Mutating a nanobody against a Streptomyces allene oxide cyclase barrel-like domain

The target is an allene oxide cyclase barrel-like domain-containing protein from Streptomyces, possibly a single domain of it: MQQTRFSANSEGSPAQGDRTVFRSLLFDTDDKNQVGETDGTCTTTTVENGGAEECVVTYTLAGGRLSVQGMVFGVLTTGRPTLPPPSFDNAITGGTGEFDQARGQVHADTIGTGKRRCTIDLDR

The starting nanobody, numbered sequentially along its chain, is: QVQLQESGGGLVQAGGSLRLSCAASGQTRNIIRMGWFRQAPGKEREFVALILLISGKTYYADSVQGRFTISRDNAETTVYLQMNSLKPEDTAVYYCAALDLFSPYGSDGYDYWGQGTQVTVSS

Predicted structure:
């Protein structure tokens, strides 16, 4: 995972408007073959109640691209023993190529340090 | 992983019709495209038709446009090729192929192929 964070204030503390720009590679379930990548941004909408961010993500796959968007909550917690792994759903809002007219959901689970499992559920 | 089985081939008179079926089994949830190819003796395999399973869009080779129709059922990963106004030059082994959502990044083509079904058009 490659990630850059832009702070909305000069102090670097968490703030509304913080932006994370990221790129992650997608692998098959055996972690052997790359099947695609994700590229996107998340913007902090609040730092209260564990924080929240709104994300826009593009999935690049062999057949084309998927446009994915949604909220992630609980992103600003105070340490590893008290931080629950985030699990969230994002909407598939469209696509290109094979994914023209795509709709559905992507479910993400944190399954380890720096690892997420993505389940792509496309409407047919 | 995914198994493709063609059926519906046979012998038919020129001008006649035939319907091929391709049934997919196994881990079919991730199939996003299915298509038909054909190969005549001594010739290279050529594209016939495809369907994009998410949008429903269809594409045809120029040689079959207007005569062949690809379709699918709603409940299963099964595609059909309706072949009308058949000509002797349509004689070939017809193959079904499918593309997986998680095909290796950077690859072009199809991940799964059936064994083929013979179509013979007599004059």
């Amino acid at each position: 995972m490659q990630q850059t964070r832009f702070s909305a204030n000069s102090e670097g503390s968490p703030a509304q408007g913080d932006r994370t720009v990221f790129r992650s590679l997608l692998f098959d379930t055996d972690d052997k073959n790359q099947v695609g990548e994700t590229d996107g941004t998340c913007t902090t909408t609040t730092v209260e109640n564990g924080g929240a961010e709104e994300c826009v993500v593009t999935y690049t796959l062999a057949g084309g691209r998927l446009s994915v968007q949604g909220m992630v909550f609980g992103v600003l917690t105070t340490g590893r023993p008290t931080l629950p792994p985030p699990s969230f759903d994002n909407a598939i809002t469209g696509g290109t190529g094979e994914f023209d007219q795509a709709r559905g959901q992507v479910h993400a689970d944190t399954i380890g340090t720096g690892k997420r499992r993505c389940t792509i559920d496309l409407d047919r | 992983q995914v198994q493709l089985q063609e059926s519906g081939g046979g012998l038919v008179q020129a001008g006649g019709s035939l319907r091929l079926s391709c049934a997919a089994s196994g881990q079919t949830r991730n199939i996003i495209r299915m298509g038909w190819f054909r190969q005549a003796p001594g010739k290279e395999r050529e594209f016939v038709a495809l369907i994009l399973l998410i949008s429903g869009k269809t594409y045809y080779a120029d040689s079959v446009q207007g005569r062949f129709t690809i379709s699918r059922d709603n409940a299963e990963t099964t595609v059909y090729l309706q072949m009308n106004s058949l000509k002797p030059e349509d004689t070939a082994v017809y193959y079904c192929a499918a593309l997986d959502l998680f095909s290796p990044y950077g690859s072009d083509g199809y991940d799964y192929w059936g064994q083929g079904t013979q179509v013979t058009v007599s004059s």

All structures and binding effects here are predicted by computation, not measured in a laboratory.

Problem. In which direction, if any, does the binder mutation Y105->F move binding?

Solution. Neither way: predicted binding stays about level. In CDR3, Y105 rests against target Q34, V35, G36 and T60 and forms a backbone-to-backbone hydrogen bond with Q34. Phenylalanine preserves all this and also reaches target L61, suggesting that the hydroxyl is dispensable. Elsewhere, binder L52 gains contact with target E98, while binder S55 and L99 lose their packing. The starting design remains the baseline.

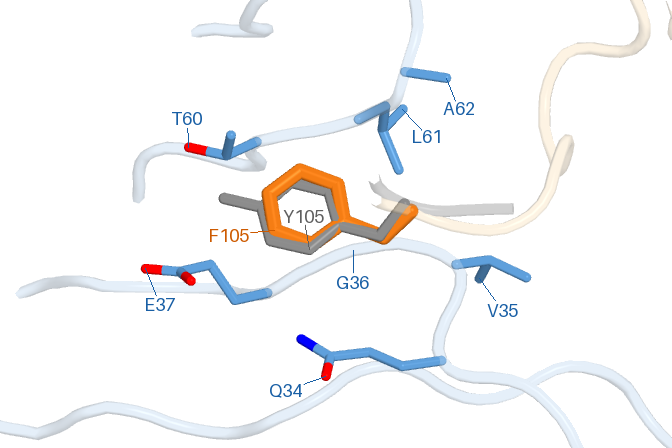
Y105->F beside target Q34, V35, T60 and L61, with the old side chain gray, the new one orange and target residues blue. Throughout, dashed lines are the polar contacts of just the one model drawn; a bond that most other predictions lack is treated as absent in the text.

Problem. Could I32->V together with K57->T boost affinity?

Solution. No, predicted binding drops sharply, and no reliable binding geometry emerges. In the baseline, CDR1 residue I32 lies against target E98 and F99, and CDR2 residue K57 forms a salt bridge with target D100. Valine shortens the first side chain and threonine removes the second's charge, but this variant cannot apportion the loss. Neither is kept.

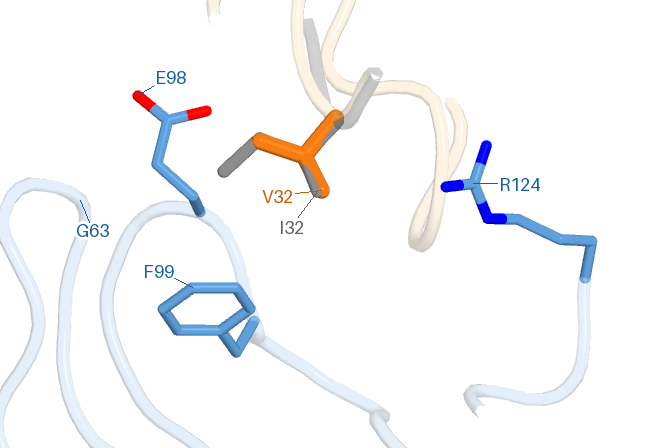
I32->V near target E98 and F99.

Problem. If we make I54->R, do we lose affinity?

Solution. Yes, predicted affinity falls steeply. I54 in CDR2 nestles against target A102 and L122, both nonpolar. The variant cannot be placed with confidence, but a long, charged side chain plausibly suits this patch poorly. Isoleucine stays.

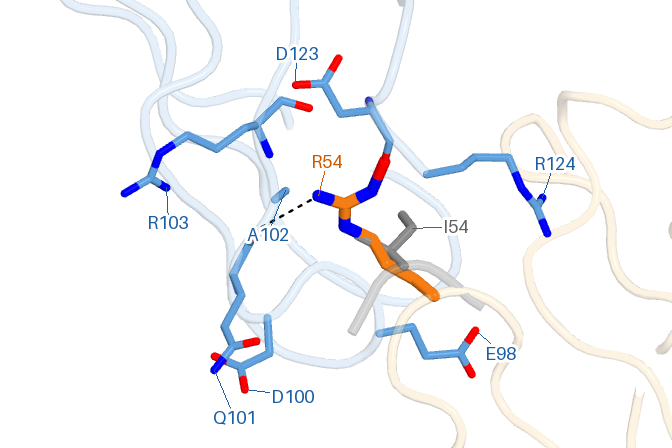
I54->R near target Q101, A102 and D123.

Problem. Would Y105->G be worth keeping for binding?

Solution. No, modelled binding declines, and the docking becomes uncertain. Glycine strips away the ring that covers target Q34 to G36 and T60, and may loosen the backbone that bonds to Q34. Since phenylalanine is tolerated, the ring appears to be the useful part. The baseline stands.

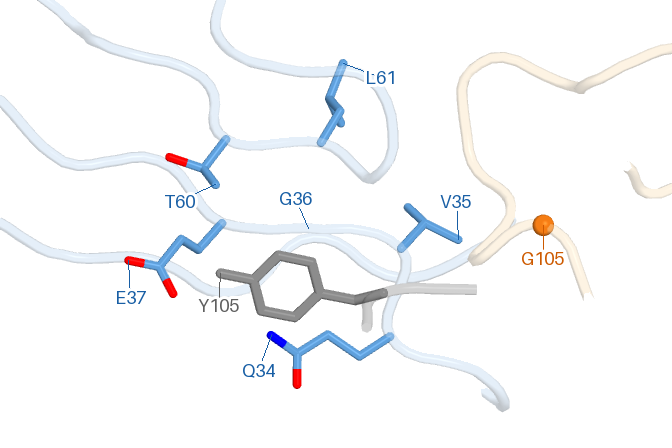
Y105->G, laid onto the baseline's pose, near target Q34, V35, G36 and T60.

Problem. Which way, if either, does I32->V alone shift binding?

Solution. Downward: predicted binding deteriorates, with no dependable pose. Valine is just one carbon smaller, so the fit against target E98 and F99 may need isoleucine's full reach. The decline is milder than with K57->T included, hinting that the salt bridge to target D100 also contributes. I32 is retained.

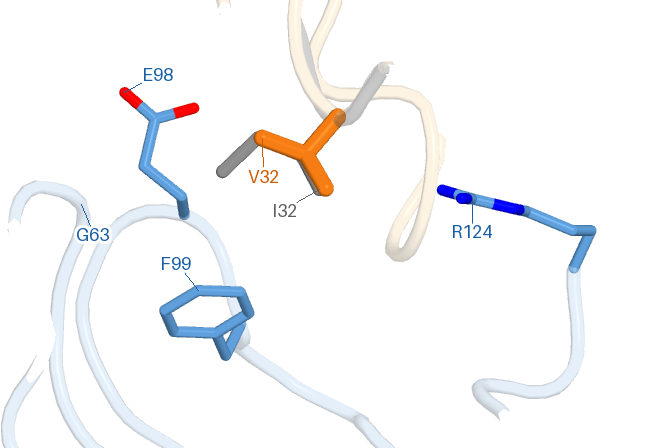
I32->V beside target E98 and F99.

Problem. Could S55->Y strengthen binding?

Solution. No, it likely weakens binding greatly. The small CDR2 serine touches target Q101 in the baseline. A tyrosine ring may crowd that loop, although the variant's placement is too uncertain to show a clash. It is set aside.

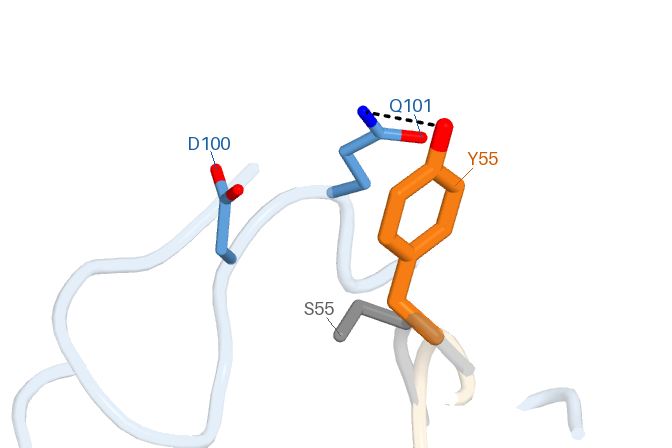
S55->Y near target D100 and Q101.

Problem. If we make R29->I and Y105->R, do we lose affinity?

Solution. Yes, computed affinity falls a long way, and no convincing complex forms. R29 in CDR1 has a salt bridge with target D121 and a backbone hydrogen bond with target R124. Isoleucine cannot make the salt bridge, while arginine at 105 replaces the ring lying on target V35 and G36 with a flexible, charged chain. Either could be responsible, and both are dropped.

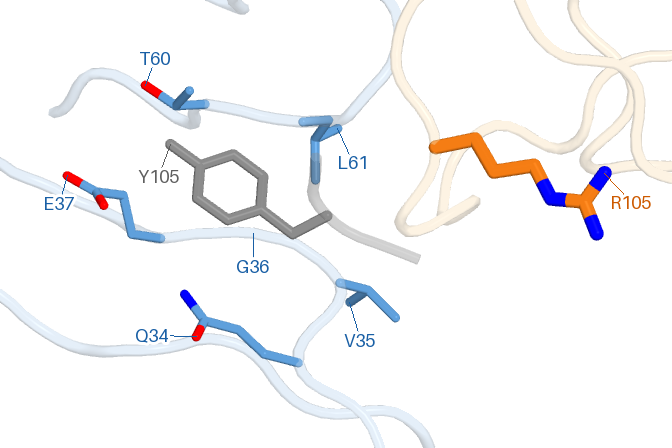
Y105->R, laid onto the baseline's pose, near target V35, G36, E37 and T60.

Problem. Would I54->Y with S55->H be worth adopting?

Solution. No, predicted binding declines severely, leaving the pose unresolved. Adjacent rings replace the compact side chains that meet target A102, L122 and Q101. Crowding is a reasonable guess, though their separate effects are unknown here. The baseline is unchanged.

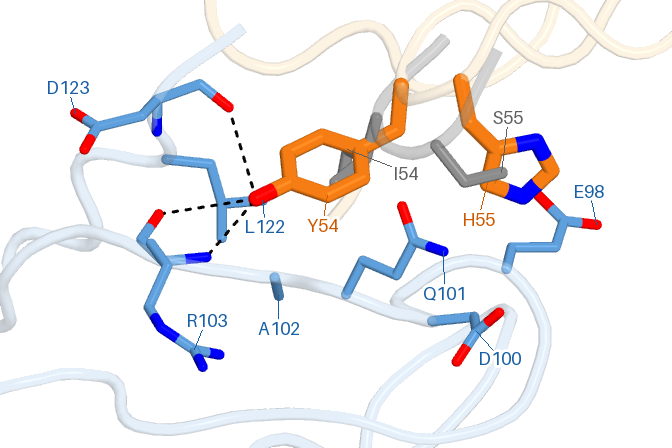
I54->Y and S55->H near target Q101, A102 and L122.

Problem. In which direction, if any, does N30->P move binding?

Solution. Steeply downward in the prediction, with no trustworthy pose. N30 only grazes target R124, so its contacts do not explain the loss. Proline restricts the backbone and may distort CDR1, where the flanking R29 and I31 both make backbone hydrogen bonds with that target residue. Asparagine stays.

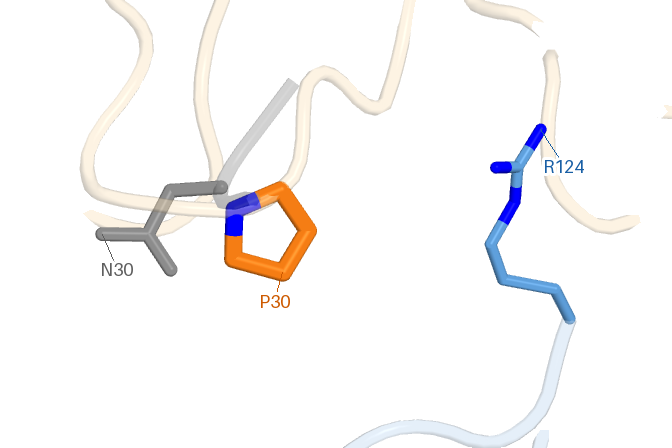
N30->P near target R124.

Problem. Could F102->Y boost affinity?

Solution. Yes, predicted binding improves. F102 in CDR3 sits against target V35, L61 and I120. Tyrosine still packs on I120 and adds a hydrogen bond to its backbone, presumably through the new hydroxyl. That bond seems to outweigh reduced packing on V35 and L61, including binder L101's lost contact with L61. This variant becomes the baseline.

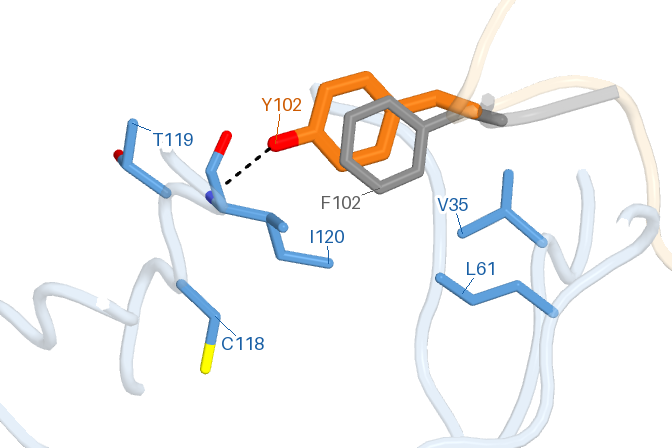
F102->Y among target V35, L61 and I120.

Problem. If we make I54->Y on this baseline, do we lose affinity?

Solution. Yes, modelled affinity falls. I54 now packs against target F99, A102 and L122. Tyrosine keeps these partners, extends to target D123 and R124, and hydrogen-bonds to the backbones of target R103 and D123, while binder S55 loses touch with target D100. The richer contacts do not account for the decline; perhaps the larger ring fits only with strain. Isoleucine is kept.

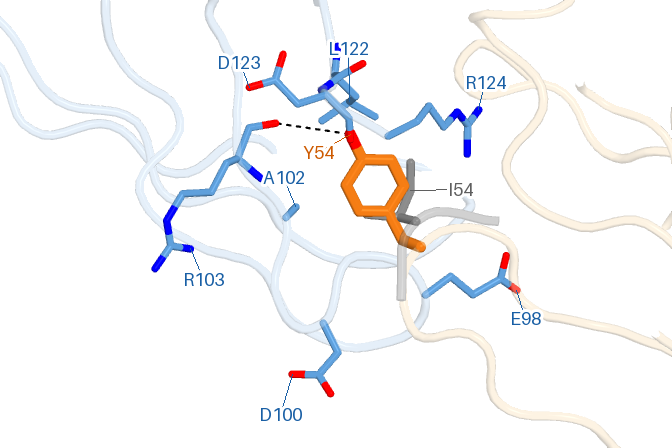
I54->Y near target A102, R103, L122, D123 and R124.

Problem. Would R33->K be worth keeping?

Solution. Yes, binding is predicted to improve. At this CDR1 position, arginine and lysine both lie against target E98 and form a salt bridge with it, and the variant loses binder S55's contact with target D100. The contacts offer no clear explanation, though the slimmer lysine may fit more easily. K33 joins Y102 in the baseline.

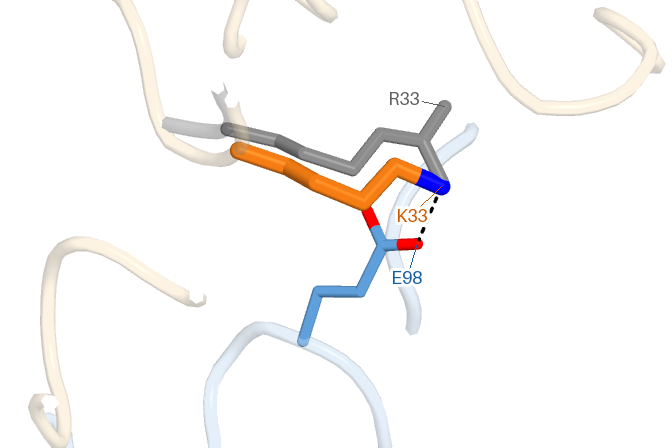
R33->K beside target E98.

Problem. Which way, if either, do L99->K and Y105->F together shift binding?

Solution. Upward: predicted binding improves. Binder L99 in CDR3 merely brushes target G63 and E98. Lysine packs against target A62 and E98, hydrogen-bonds to the A62 backbone and forms a salt bridge with E98. F105 repeats the contacts Y105 makes in this baseline. Because Y105->F alone is neutral in the starting design, lysine is the likelier source of the gain, although it is not tested alone here. Both mutations enter the baseline.

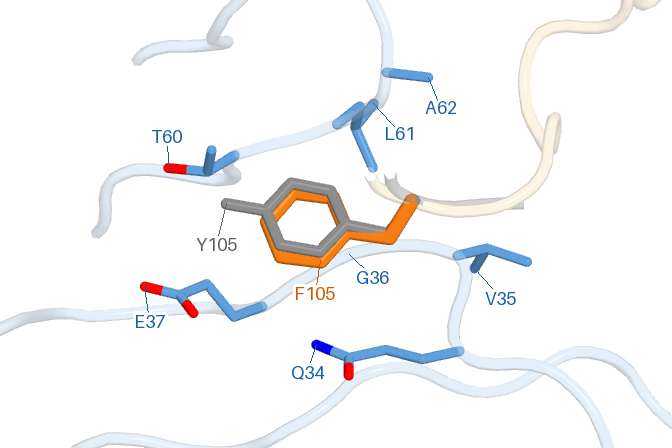
Y105->F beside target Q34, V35, G36, T60 and L61.

Problem. Could I54->R with P104->G strengthen binding?

Solution. No, it likely weakens binding substantially, and the binder has no well-defined placement. Arginine again brings charge to the nonpolar patch of target F99, A102 and L122. P104 only skims target Q34, V35 and A62, but glycine could make CDR3 more flexible. I54->R is already very damaging in the starting design, so the role of P104->G remains open. Neither is adopted.

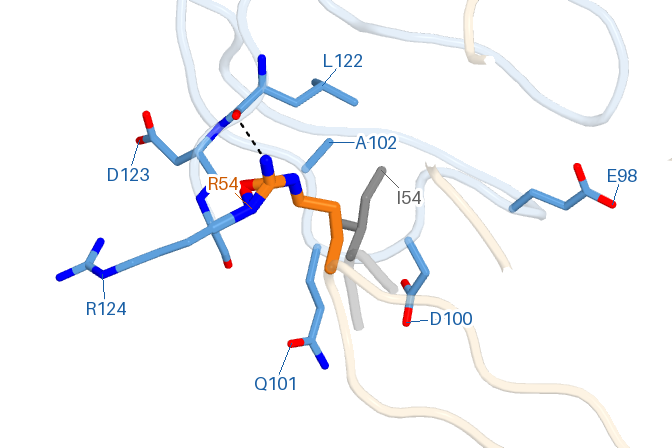
I54->R near target A102, L122 and D123.

Problem. If we make K99->I, do we lose affinity?

Solution. Yes, predicted affinity falls. Isoleucine holds no consistent contact with the target, giving up lysine's packing, its salt bridge with target E98 and its hydrogen bond to the target A62 backbone. With leucine also making little contact here, the site appears to reward a long, positively charged side chain. K99 stays.

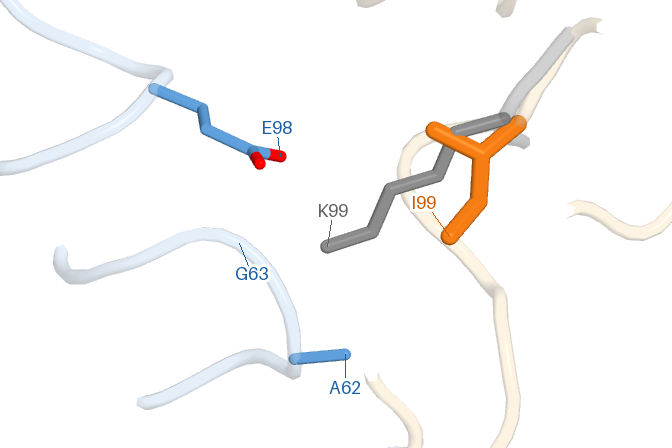
K99->I near target A62, G63 and E98.

The best design overall carries R33->K, L99->K, F102->Y and Y105->F. It has a confidently modelled interface and is predicted to bind far better than the starting nanobody.

Its sequence is: QVQLQESGGGLVQAGGSLRLSCAASGQTRNIIKMGWFRQAPGKEREFVALILLISGKTYYADSVQGRFTISRDNAETTVYLQMNSLKPEDTAVYYCAAKDLYSPFGSDGYDYWGQGTQVTVSS

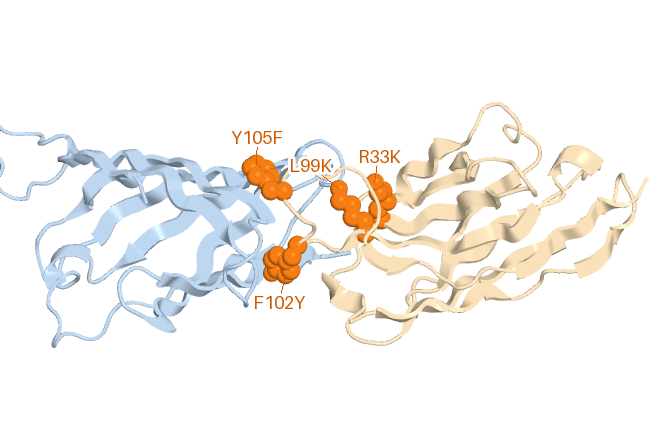
The whole final complex, with the target pale blue, the binder pale orange and the side chains that differ from the start as orange spheres.

For this target, the predictions favor positive charges facing its acidic residues: binder K33 and K99 at target E98, K57 at target D100, and R29 at target D121. The evidence is most direct for K33 and K99, since R29 and K57 are replaced only alongside other mutations.

They also favor close-fitting aliphatic side chains on the target's nonpolar surface around F99, A102, I120 and L122, supplied by binder I32, I54 and L101. Aromatic rings suit the strands nearby. Binder position 102 prefers tyrosine, which can bond to the target I120 backbone, while position 105 accepts phenylalanine or tyrosine against target Q34 to G36, T60 and L61.

The changes they disfavor are shortening binder I32, putting arginine or tyrosine at 54, placing a bulky ring at 55, introducing proline at 30, replacing K99 with a nonpolar residue and removing the ring at 105. As tyrosine at 54 shows, additional contacts do not by themselves mean stronger predicted binding.